An arginine stands out on one helix of the bacterial tRNA-specific adenosine deaminase, offering a binder both a charged tip to pair with and a long stem to lean against. Our starting point is an 87-residue helical minibinder that covers this patch. Every structure and binding effect described here is a computed prediction, and none has been measured.

Target sequence: MPLHSPPPLNWRSLMDVAFGQACKAAQIGEIPVGAALFTLTGELIAQAHNQPIGLHDPTGHAEILCLRKAATTVQNYRLKDTILAVTLEPCIMCTGALIHARVAGVVIGALDKRTGAMLSNLDGAKLSFSNHHMWTISGVMENECSSILKRFFLNKRNKQQK

Starting binder: GRKEIEKFLKRLAKKMKKNGFTDDQIETATNRMGFIMLFFGMSPEDMEKIFQKYSKSEQYEQLMDALHKAYPKNLKKADEAYEKANQ

A model of the two together, with the target as the first chain:
């Protein structure tokens, strides 16, 4: 029987891990997006942060790197019965990766009005032509997840102007 | 600066390990601490005070909640103060 609804977990605790990765990205000069993958019982499988600059990889988003680490750890590219916590709404690339990985659900911090592909610009979790659907929860640590981006860009602007 | 914050966090991570925190807990907490110190200017002294309140591994969730509360809730007001201090 497939699980169609979120299990009763502490969503802030899961997002804390993803947010820690976003904080690490900021500290190394990468746009601060973090992701972490968990079992349905809340056990951490993998975590990663955005690093397309450092890896010279246009696909080096937190979600992609997190899924790759998790797949290596479990020795399977299908990551069914897992939950991805991510500080910023996935774009269309990462939404497609989550579908391929068979992730059960996505916990989202801040929405991305420009490129978010799960809630903002597309219902990417429940595409009518997809044979895999995901549940979503948004707004978890929303203020912190949004403000880390704002603070990062403010800090970068001040260094470039002075 | 950054190097001094990194030294502080390495020392704190070692204390956390001695106190029974897991490697994942240490990574999550110290990444958050580093961001707060670097981007909001919290001193090592003030960060140490927060950690000392919740220094046992059983208090990990309390420590994370305290770090959450240390993050400015009024981003606009914090940004205005930062801009004035850097004029």
């Amino acid at each position: 029987m497939p699980l169609h609804s979120p299990p009763p977990l502490n969503w802030r605790s899961l997002m804390d891990v993803a947010f820690g990765q976003a904080c690490k990205a900021a500290q190394i000069g990468e746009i601060p997006v973090g992701a972490a993958l968990f079992t349905l019982t809340g056990e951490l499988i993998a975590q990663a942060h955005n690093q397309p600059i450092g890896l010279h990889d246009p696909t080096g988003h937190a979600e992609i790197l997190c899924l790759r680490k998790a797949a290596t750890t479990v020795q399977n590219y299908r990551l069914k019965d897992t939950i991805l916590a991510v500080t910023l709404e996935p774009c269309i690339m990462c939404t497609g990766a989550l579908i391929h990985a068979r992730v059960a659900g996505v916990v989202i911090g801040a929405l991305d009005k420009r490129t978010g592909a799960m809630l903002s610009n597309l219902d990417g979790a429940k595409l009518s032509f997809s044979n895999h659907h995901m549940w979503t929860i948004s707004g978890v640590m929303e203020n912190e997840c949004s403000s880390i981006l704002k603070r990062f860009f403010l800090n970068k602007r001040n260094k470039q102007q002075k | 600066g950054r190097k001094e914050i990194e030294k502080f966090l390495k020392r704190l991570a070692k204390k956390m390990k001695k106190n029974g925190f897991t490697d994942d807990q240490i990574e999550t907490a110290t990444n958050r601490m580093g961001f707060i110190m670097l981007f909001f200017g919290m001193s090592p002294e003030d960060m140490e005070k927060i950690f000392q309140k919740y220094s046992k591994s059983e208090q990990y969730e309390q420590l994370m909640d305290a770090l959450h509360k240390a993050y400015p809730k009024n981003l606009k007001k914090a940004d205005e103060a930062y801009e004035k201090a850097n004029q």

That arginine is the target's Arg151. The binder meets it and the surrounding surface mainly through helices 2 and 4. Each mutation is made in the current lead, the best design so far, and judged against it.

## Asn31 to phenylalanine

The first design puts phenylalanine in place of Asn31, on binder helix 2. Predicted verdict: a large loss. Asparagine nestles against the target's Gly20 and Lys24 and hydrogen-bonds to the Gly20 backbone. The mutant has no reliable placement on the target, perhaps because a bulky ring crowds this spot and cannot supply that bond.

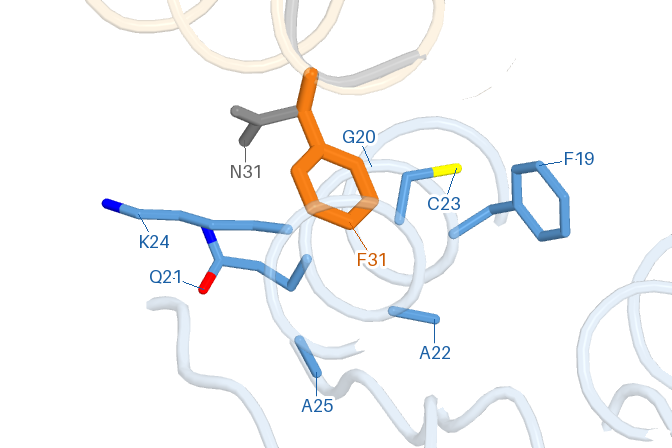
Phenylalanine (orange) in place of Asn31 (gray), overlaid on the earlier pose, with target residues including Gly20 and Lys24 in blue. In every panel, a dashed line is a polar contact in that particular model; the discussion ignores those that don't recur across predictions.

## Asp79 to leucine

Leucine in place of Asp79 is predicted to impair binding severely. From binder helix 4, the aspartate forms a salt bridge with the target's Arg151. Leucine has no charge to offer, and no convincing complex emerges, which suggests that the pairing matters.

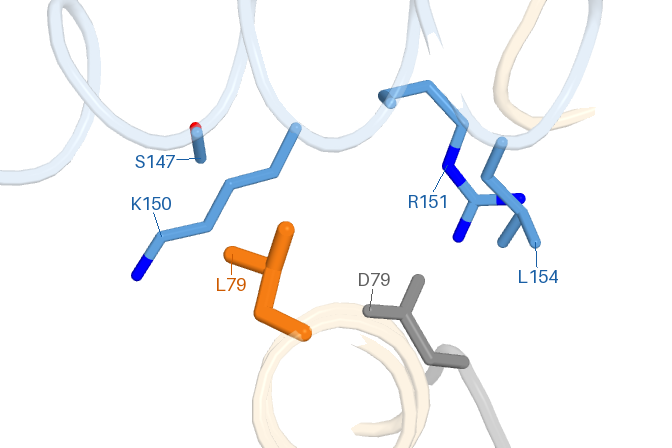
Leucine in place of Asp79, overlaid on the earlier pose, near the target's Lys150 and Arg151.

## His68 to asparagine

Think of asparagine in place of His68 as a major downgrade to predicted binding. This helix 4 histidine rests against the target's Arg12 and Glu144 and hydrogen-bonds to both. Asparagine is also polar, but it may lack the ring's reach and surface, and the binder's position becomes uncertain.

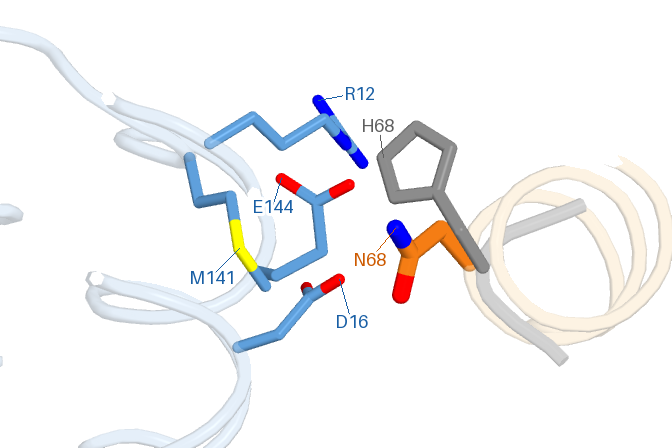
Asparagine in place of His68, with the target's Arg12, Asp16, Met141 and Glu144.

## Gly34 to asparagine

For asparagine in place of Gly34, the computed verdict is a heavy loss. The glycine, on binder helix 2, only grazes the target's Gln27, yet the mutant finds no dependable way to dock. There may be too little room here for an asparagine side chain.

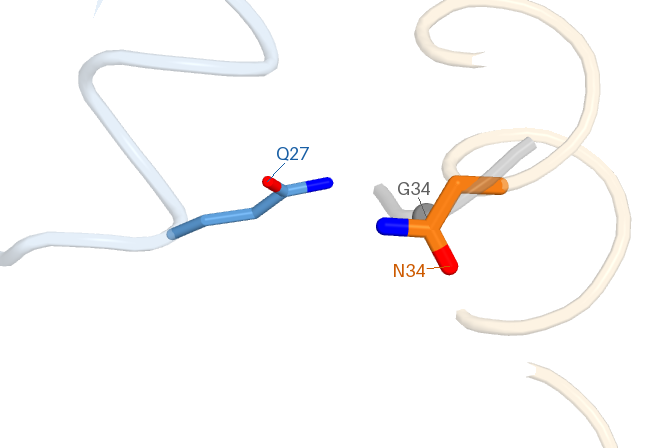
Asparagine in place of Gly34, beside the target's Gln27.

## Arg2 to proline

Proline in place of Arg2 probably makes little difference to binding, going by the prediction. The helix 1 arginine hydrogen-bonds to the backbone of the target's Gln27 but also lies near its positively charged Lys159. Proline makes no lasting contact, so losing a bond and relieving a repulsion may roughly cancel. The starting binder remains the current lead.

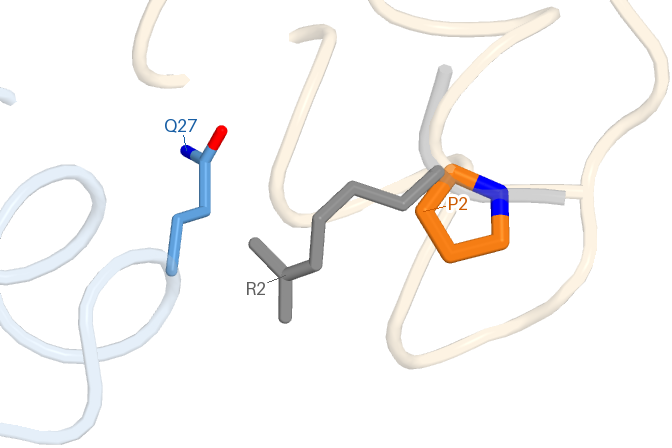
Proline in place of Arg2, with the target's Gln27.

## Phe39 to isoleucine

Isoleucine in place of Phe39 amounts to a steep downgrade in modelled binding. The ring extends from binder helix 2 to touch the target's Ala26, Gln27, Arg151, Phe152 and Asn155. Isoleucine yields no trustworthy bound arrangement. Being hydrophobic is apparently not enough, as a shorter, branched side chain is unlikely to span the same surface.

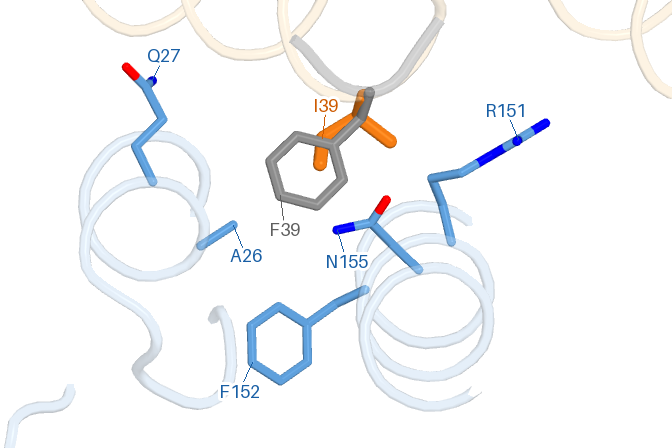
Isoleucine in place of Phe39, overlaid on the earlier pose, among target residues including Ala26, Arg151 and Phe152.

## Phe35 to leucine

Next comes leucine in place of Phe35. Predicted verdict: a large loss. One turn from Phe39 on the same binder helix, this ring lies against the target's Cys23, Ala26, Ile148 and Arg151. The smaller leucine may leave that pocket underfilled, and the design has no clear docking position.

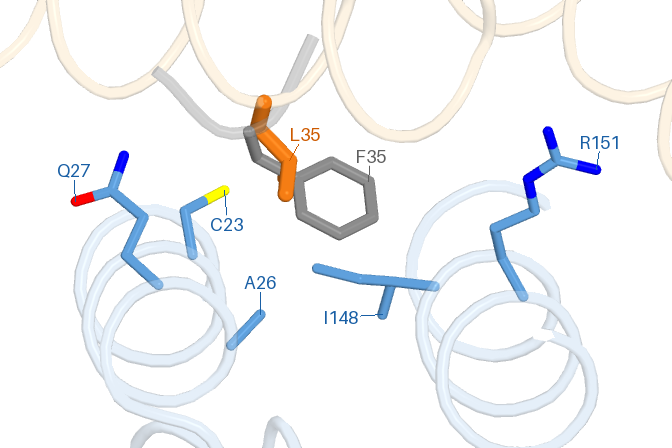
Leucine in place of Phe35, with target residues including Cys23, Ala26 and Ile148.

## Arg32 to isoleucine

Isoleucine in place of Arg32 is expected to improve binding greatly. The helix 2 arginine forms a salt bridge with the target's Asp16 and leans on Phe19. Isoleucine gives up the bridge and settles against both Phe19 and Gly20.

Elsewhere, the binder's His68 trades its hydrogen bond to the target's Arg12 for contact with Phe19, and the binder's Tyr82 leaves the target's Leu154. The likely lesson is that a compact, nonpolar side chain suits the Phe19 patch better than a long, charged one. This design becomes the current lead.

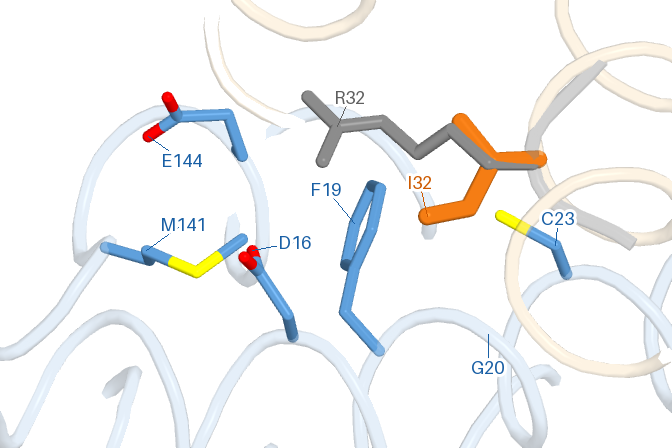
Isoleucine in place of Arg32, near the target's Asp16, Phe19 and Gly20.

## Tyr71 to phenylalanine

Think of phenylalanine in place of Tyr71 as an upgrade to predicted binding. In the current lead, this helix 4 tyrosine touches the target's Phe19 and Glu144 and hydrogen-bonds to the Ile148 backbone. Phenylalanine loses the bond but packs against all of these residues, suggesting that the spot prefers a ring without a hydroxyl. The binder's His68 also swaps its contact with the target's Phe19 back for the Arg12 bond. The current lead now carries Ile32 and Phe71.

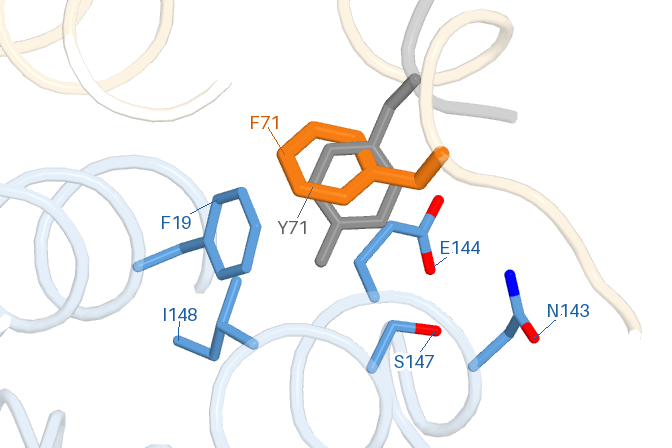
Phenylalanine in place of Tyr71, near the target's Phe19, Glu144 and Ile148.

## Met37 to alanine

With alanine in place of Met37, the computed verdict is a large loss. Neither side chain at this helix 2 position holds a contact with the target. Even so, the binder's Phe39 loses touch with the target's Gln27, and its His68 parts from the target's Arg12 and Glu144. Methionine may support the interface indirectly by bracing the binder's own fold.

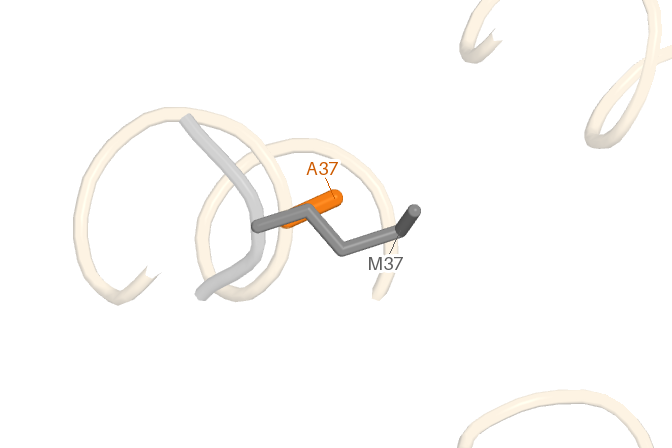
Alanine in place of Met37, with no target residue close enough to draw.

## Ser55 to proline

Proline in place of Ser55 is predicted to weaken binding sharply. The serine sits in a binder loop with no persistent target contact, so interface contacts don't explain why the mutant lacks a credible docked structure. Proline's restricted backbone might distort the loop.

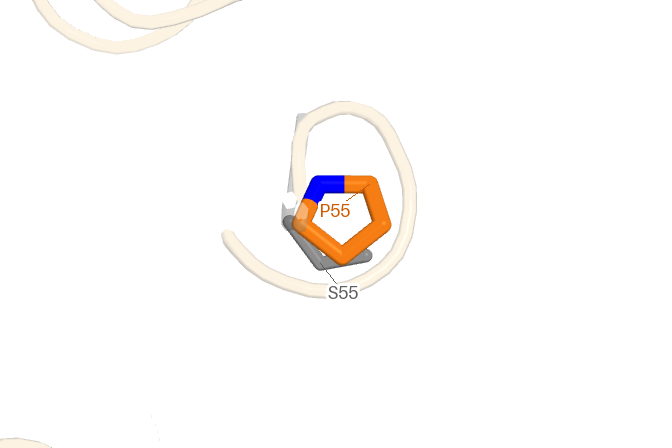
Proline in place of Ser55, overlaid on the earlier pose, with no target residue in range.

## Gln87 to glutamate

Consider glutamate in place of Gln87 a roughly neutral mutation for predicted binding. The binder's terminal residue loses a backbone hydrogen bond to the target's Arg114, and its Tyr82 loses contact with the target's Leu149. Neither interaction seems to count for much, and the current lead keeps its glutamine.

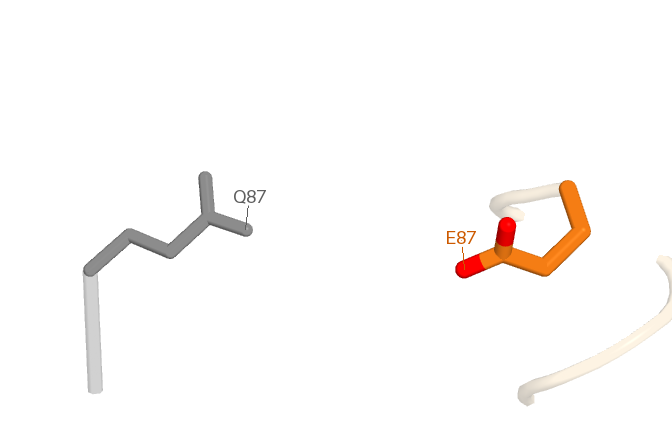
Glutamate in place of Gln87, with the old binder overlaid on the new pose and no target residue nearby.

## Arg2 to phenylalanine

This design has phenylalanine in place of Arg2. Predicted verdict: a heavy loss. The hydrogen bond to the target's Gln27 backbone goes, and the ring finds no steady partner. The binder shifts, breaking Phe39's contact with the target's Gln27 and His68's with the target's Arg12 and Glu144. Proline gives up the same bond at little cost in the starting binder, so the large ring may be the trouble.

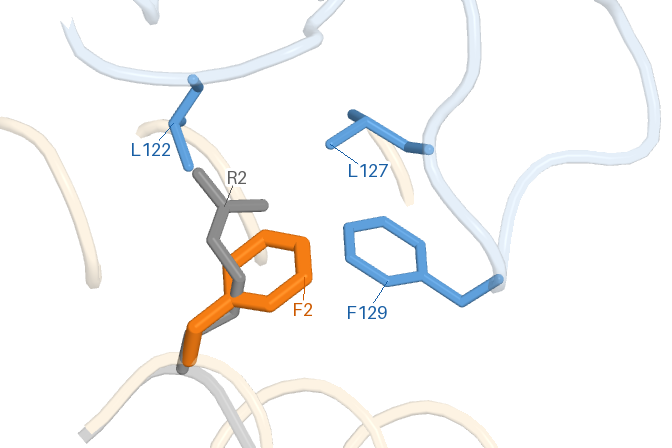
Phenylalanine in place of Arg2, with the old binder overlaid on the new pose, near the target's Leu122, Leu127 and Phe129.

## Ala81 to tyrosine

Tyrosine in place of Ala81 is expected to impair binding badly. Both residues reach the target's Leu154 from helix 4, but with tyrosine the binder's Phe39, Ala78 and Tyr82 lose their respective contacts with the target's Gln27, Lys150 and Leu149. The extra bulk may wedge the surfaces apart.

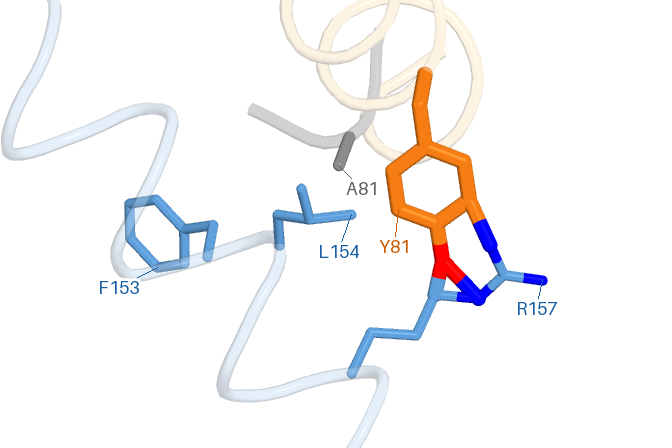
Tyrosine in place of Ala81, with the target's Phe153, Leu154 and Arg157.

## Phe39 to threonine

Think of threonine in place of Phe39 as a major downgrade to modelled binding. Threonine retains none of phenylalanine's contacts, including those with the target's Ala26, Arg151 and Phe152. The binder moves, pulling its Phe35 off the target's Arg151 and its His68 off the target's Asp16 and Met141. Like isoleucine, threonine seems too small to do the ring's job.

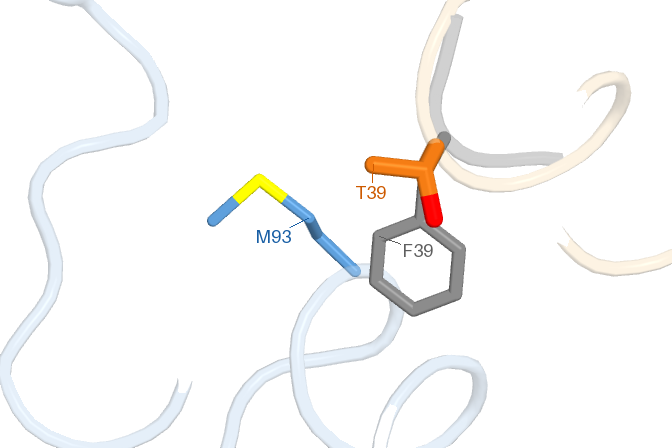
Threonine in place of Phe39, with the old binder overlaid on the new pose, near the target's Met93.

## Arg2 to tryptophan

For tryptophan in place of Arg2, the computed verdict is a large loss. Arginine reaches the backbone of the target's Gln27, whereas the tryptophan design cannot be placed with any certainty. Together with the phenylalanine result, this suggests that big aromatic groups fit poorly here.

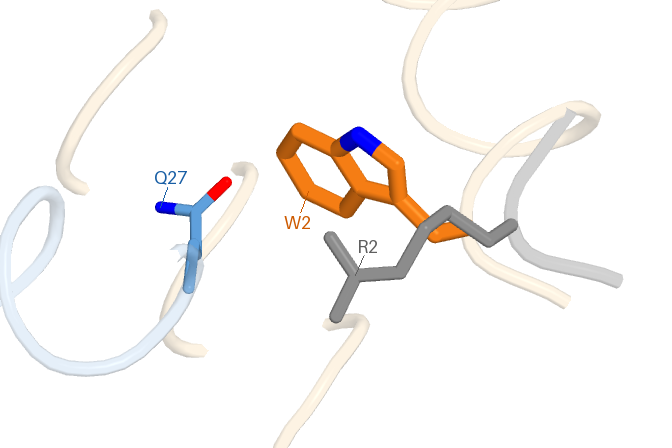
Tryptophan in place of Arg2, overlaid on the earlier pose, with the target's Gln27.

## Pro72 to aspartate

Aspartate in place of Pro72 is predicted to improve binding, though the contacts don't readily explain why. Proline's backbone hydrogen-bonds to the target's Ser147, while aspartate has no stable target contact. The binder's Tyr82 regains the target's Leu154, but its Phe39 loses a backbone bond to the target's Arg151, and its His68 lets go of the target's Arg12.

One possibility is that helix 4 benefits from losing a proline, which cannot donate the backbone hydrogen bond that a helix normally uses. Asp72 joins the current lead.

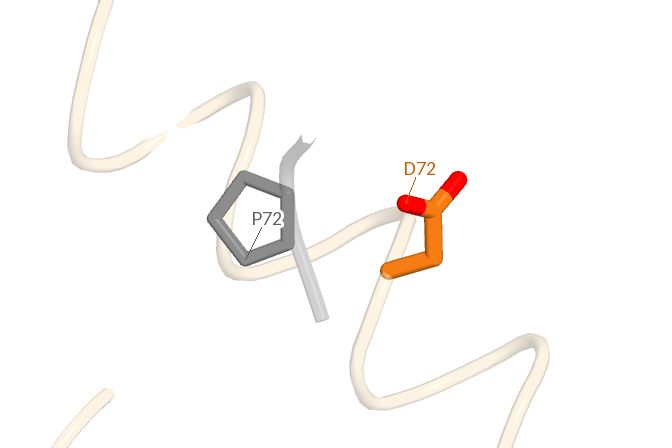
Aspartate in place of Pro72, with no target residue near enough to show.

## Leu75 to alanine

Alanine in place of Leu75 counts as about neutral for predicted binding. The helix 4 leucine rests on the target's Ser147 and Arg151, while alanine only brushes Ser147. New contacts may compensate: the binder's Phe71 and Asp72 meet the target's Ile148 and Glu144, respectively, and its Asp79 forms a salt bridge with the target's Lys150. The current lead keeps leucine.

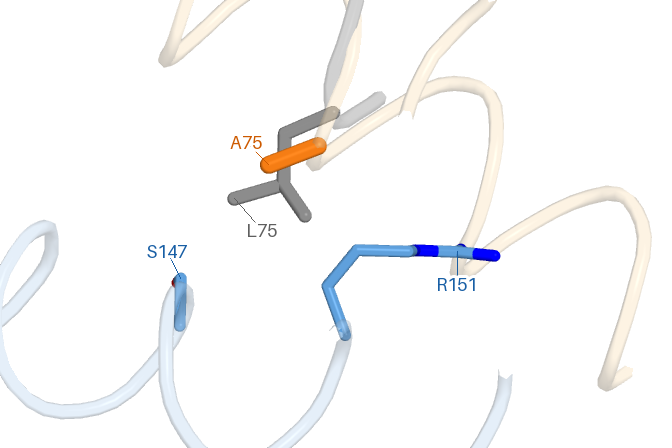
Alanine in place of Leu75, with the target's Ser147 and Arg151.

## What this target wants

The best design overall has isoleucine in place of Arg32, phenylalanine in place of Tyr71 and aspartate in place of Pro72. It is predicted to bind far better than the starting binder, and its interface is modelled with confidence.

Final binder: GRKEIEKFLKRLAKKMKKNGFTDDQIETATNIMGFIMLFFGMSPEDMEKIFQKYSKSEQYEQLMDALHKAFDKNLKKADEAYEKANQ

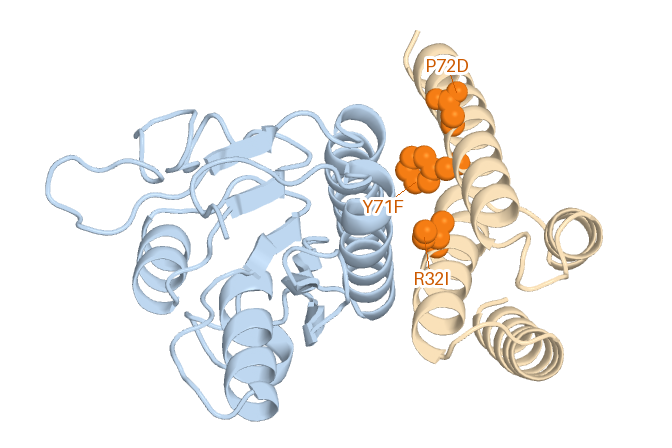
The whole final complex, with the target in pale blue, the binder in pale orange and the mutated side chains as orange spheres.

The predictions favor a helix 2 with a closely fitted hydrophobic face. The binder's Phe35 covers the target's Cys23, Ala26 and Ile148, and its Phe39 spans the target's Ala26, Phe152 and Asn155. A compact, nonpolar residue at binder position 32 suits the target's Phe19 and Gly20, even at the price of a salt bridge. Alongside these, polar Asn31 and tiny Gly34 fare better than the larger replacements tried.

On helix 4, the predictions favor a plain aromatic ring at position 71 against the target's Phe19, and a negative charge at 79 facing the target's Arg151. They also favor histidine at 68, which ends up hydrogen-bonded to the target's Asp16, and aspartate over proline at 72.

The mutations they argue against are smaller side chains at binder positions 35 and 39, and aromatic bulk at 2, 31 or 81. Residues without steady target contacts need care too, since trimming Met37 to alanine or putting proline at 55 sharply weakens predicted binding.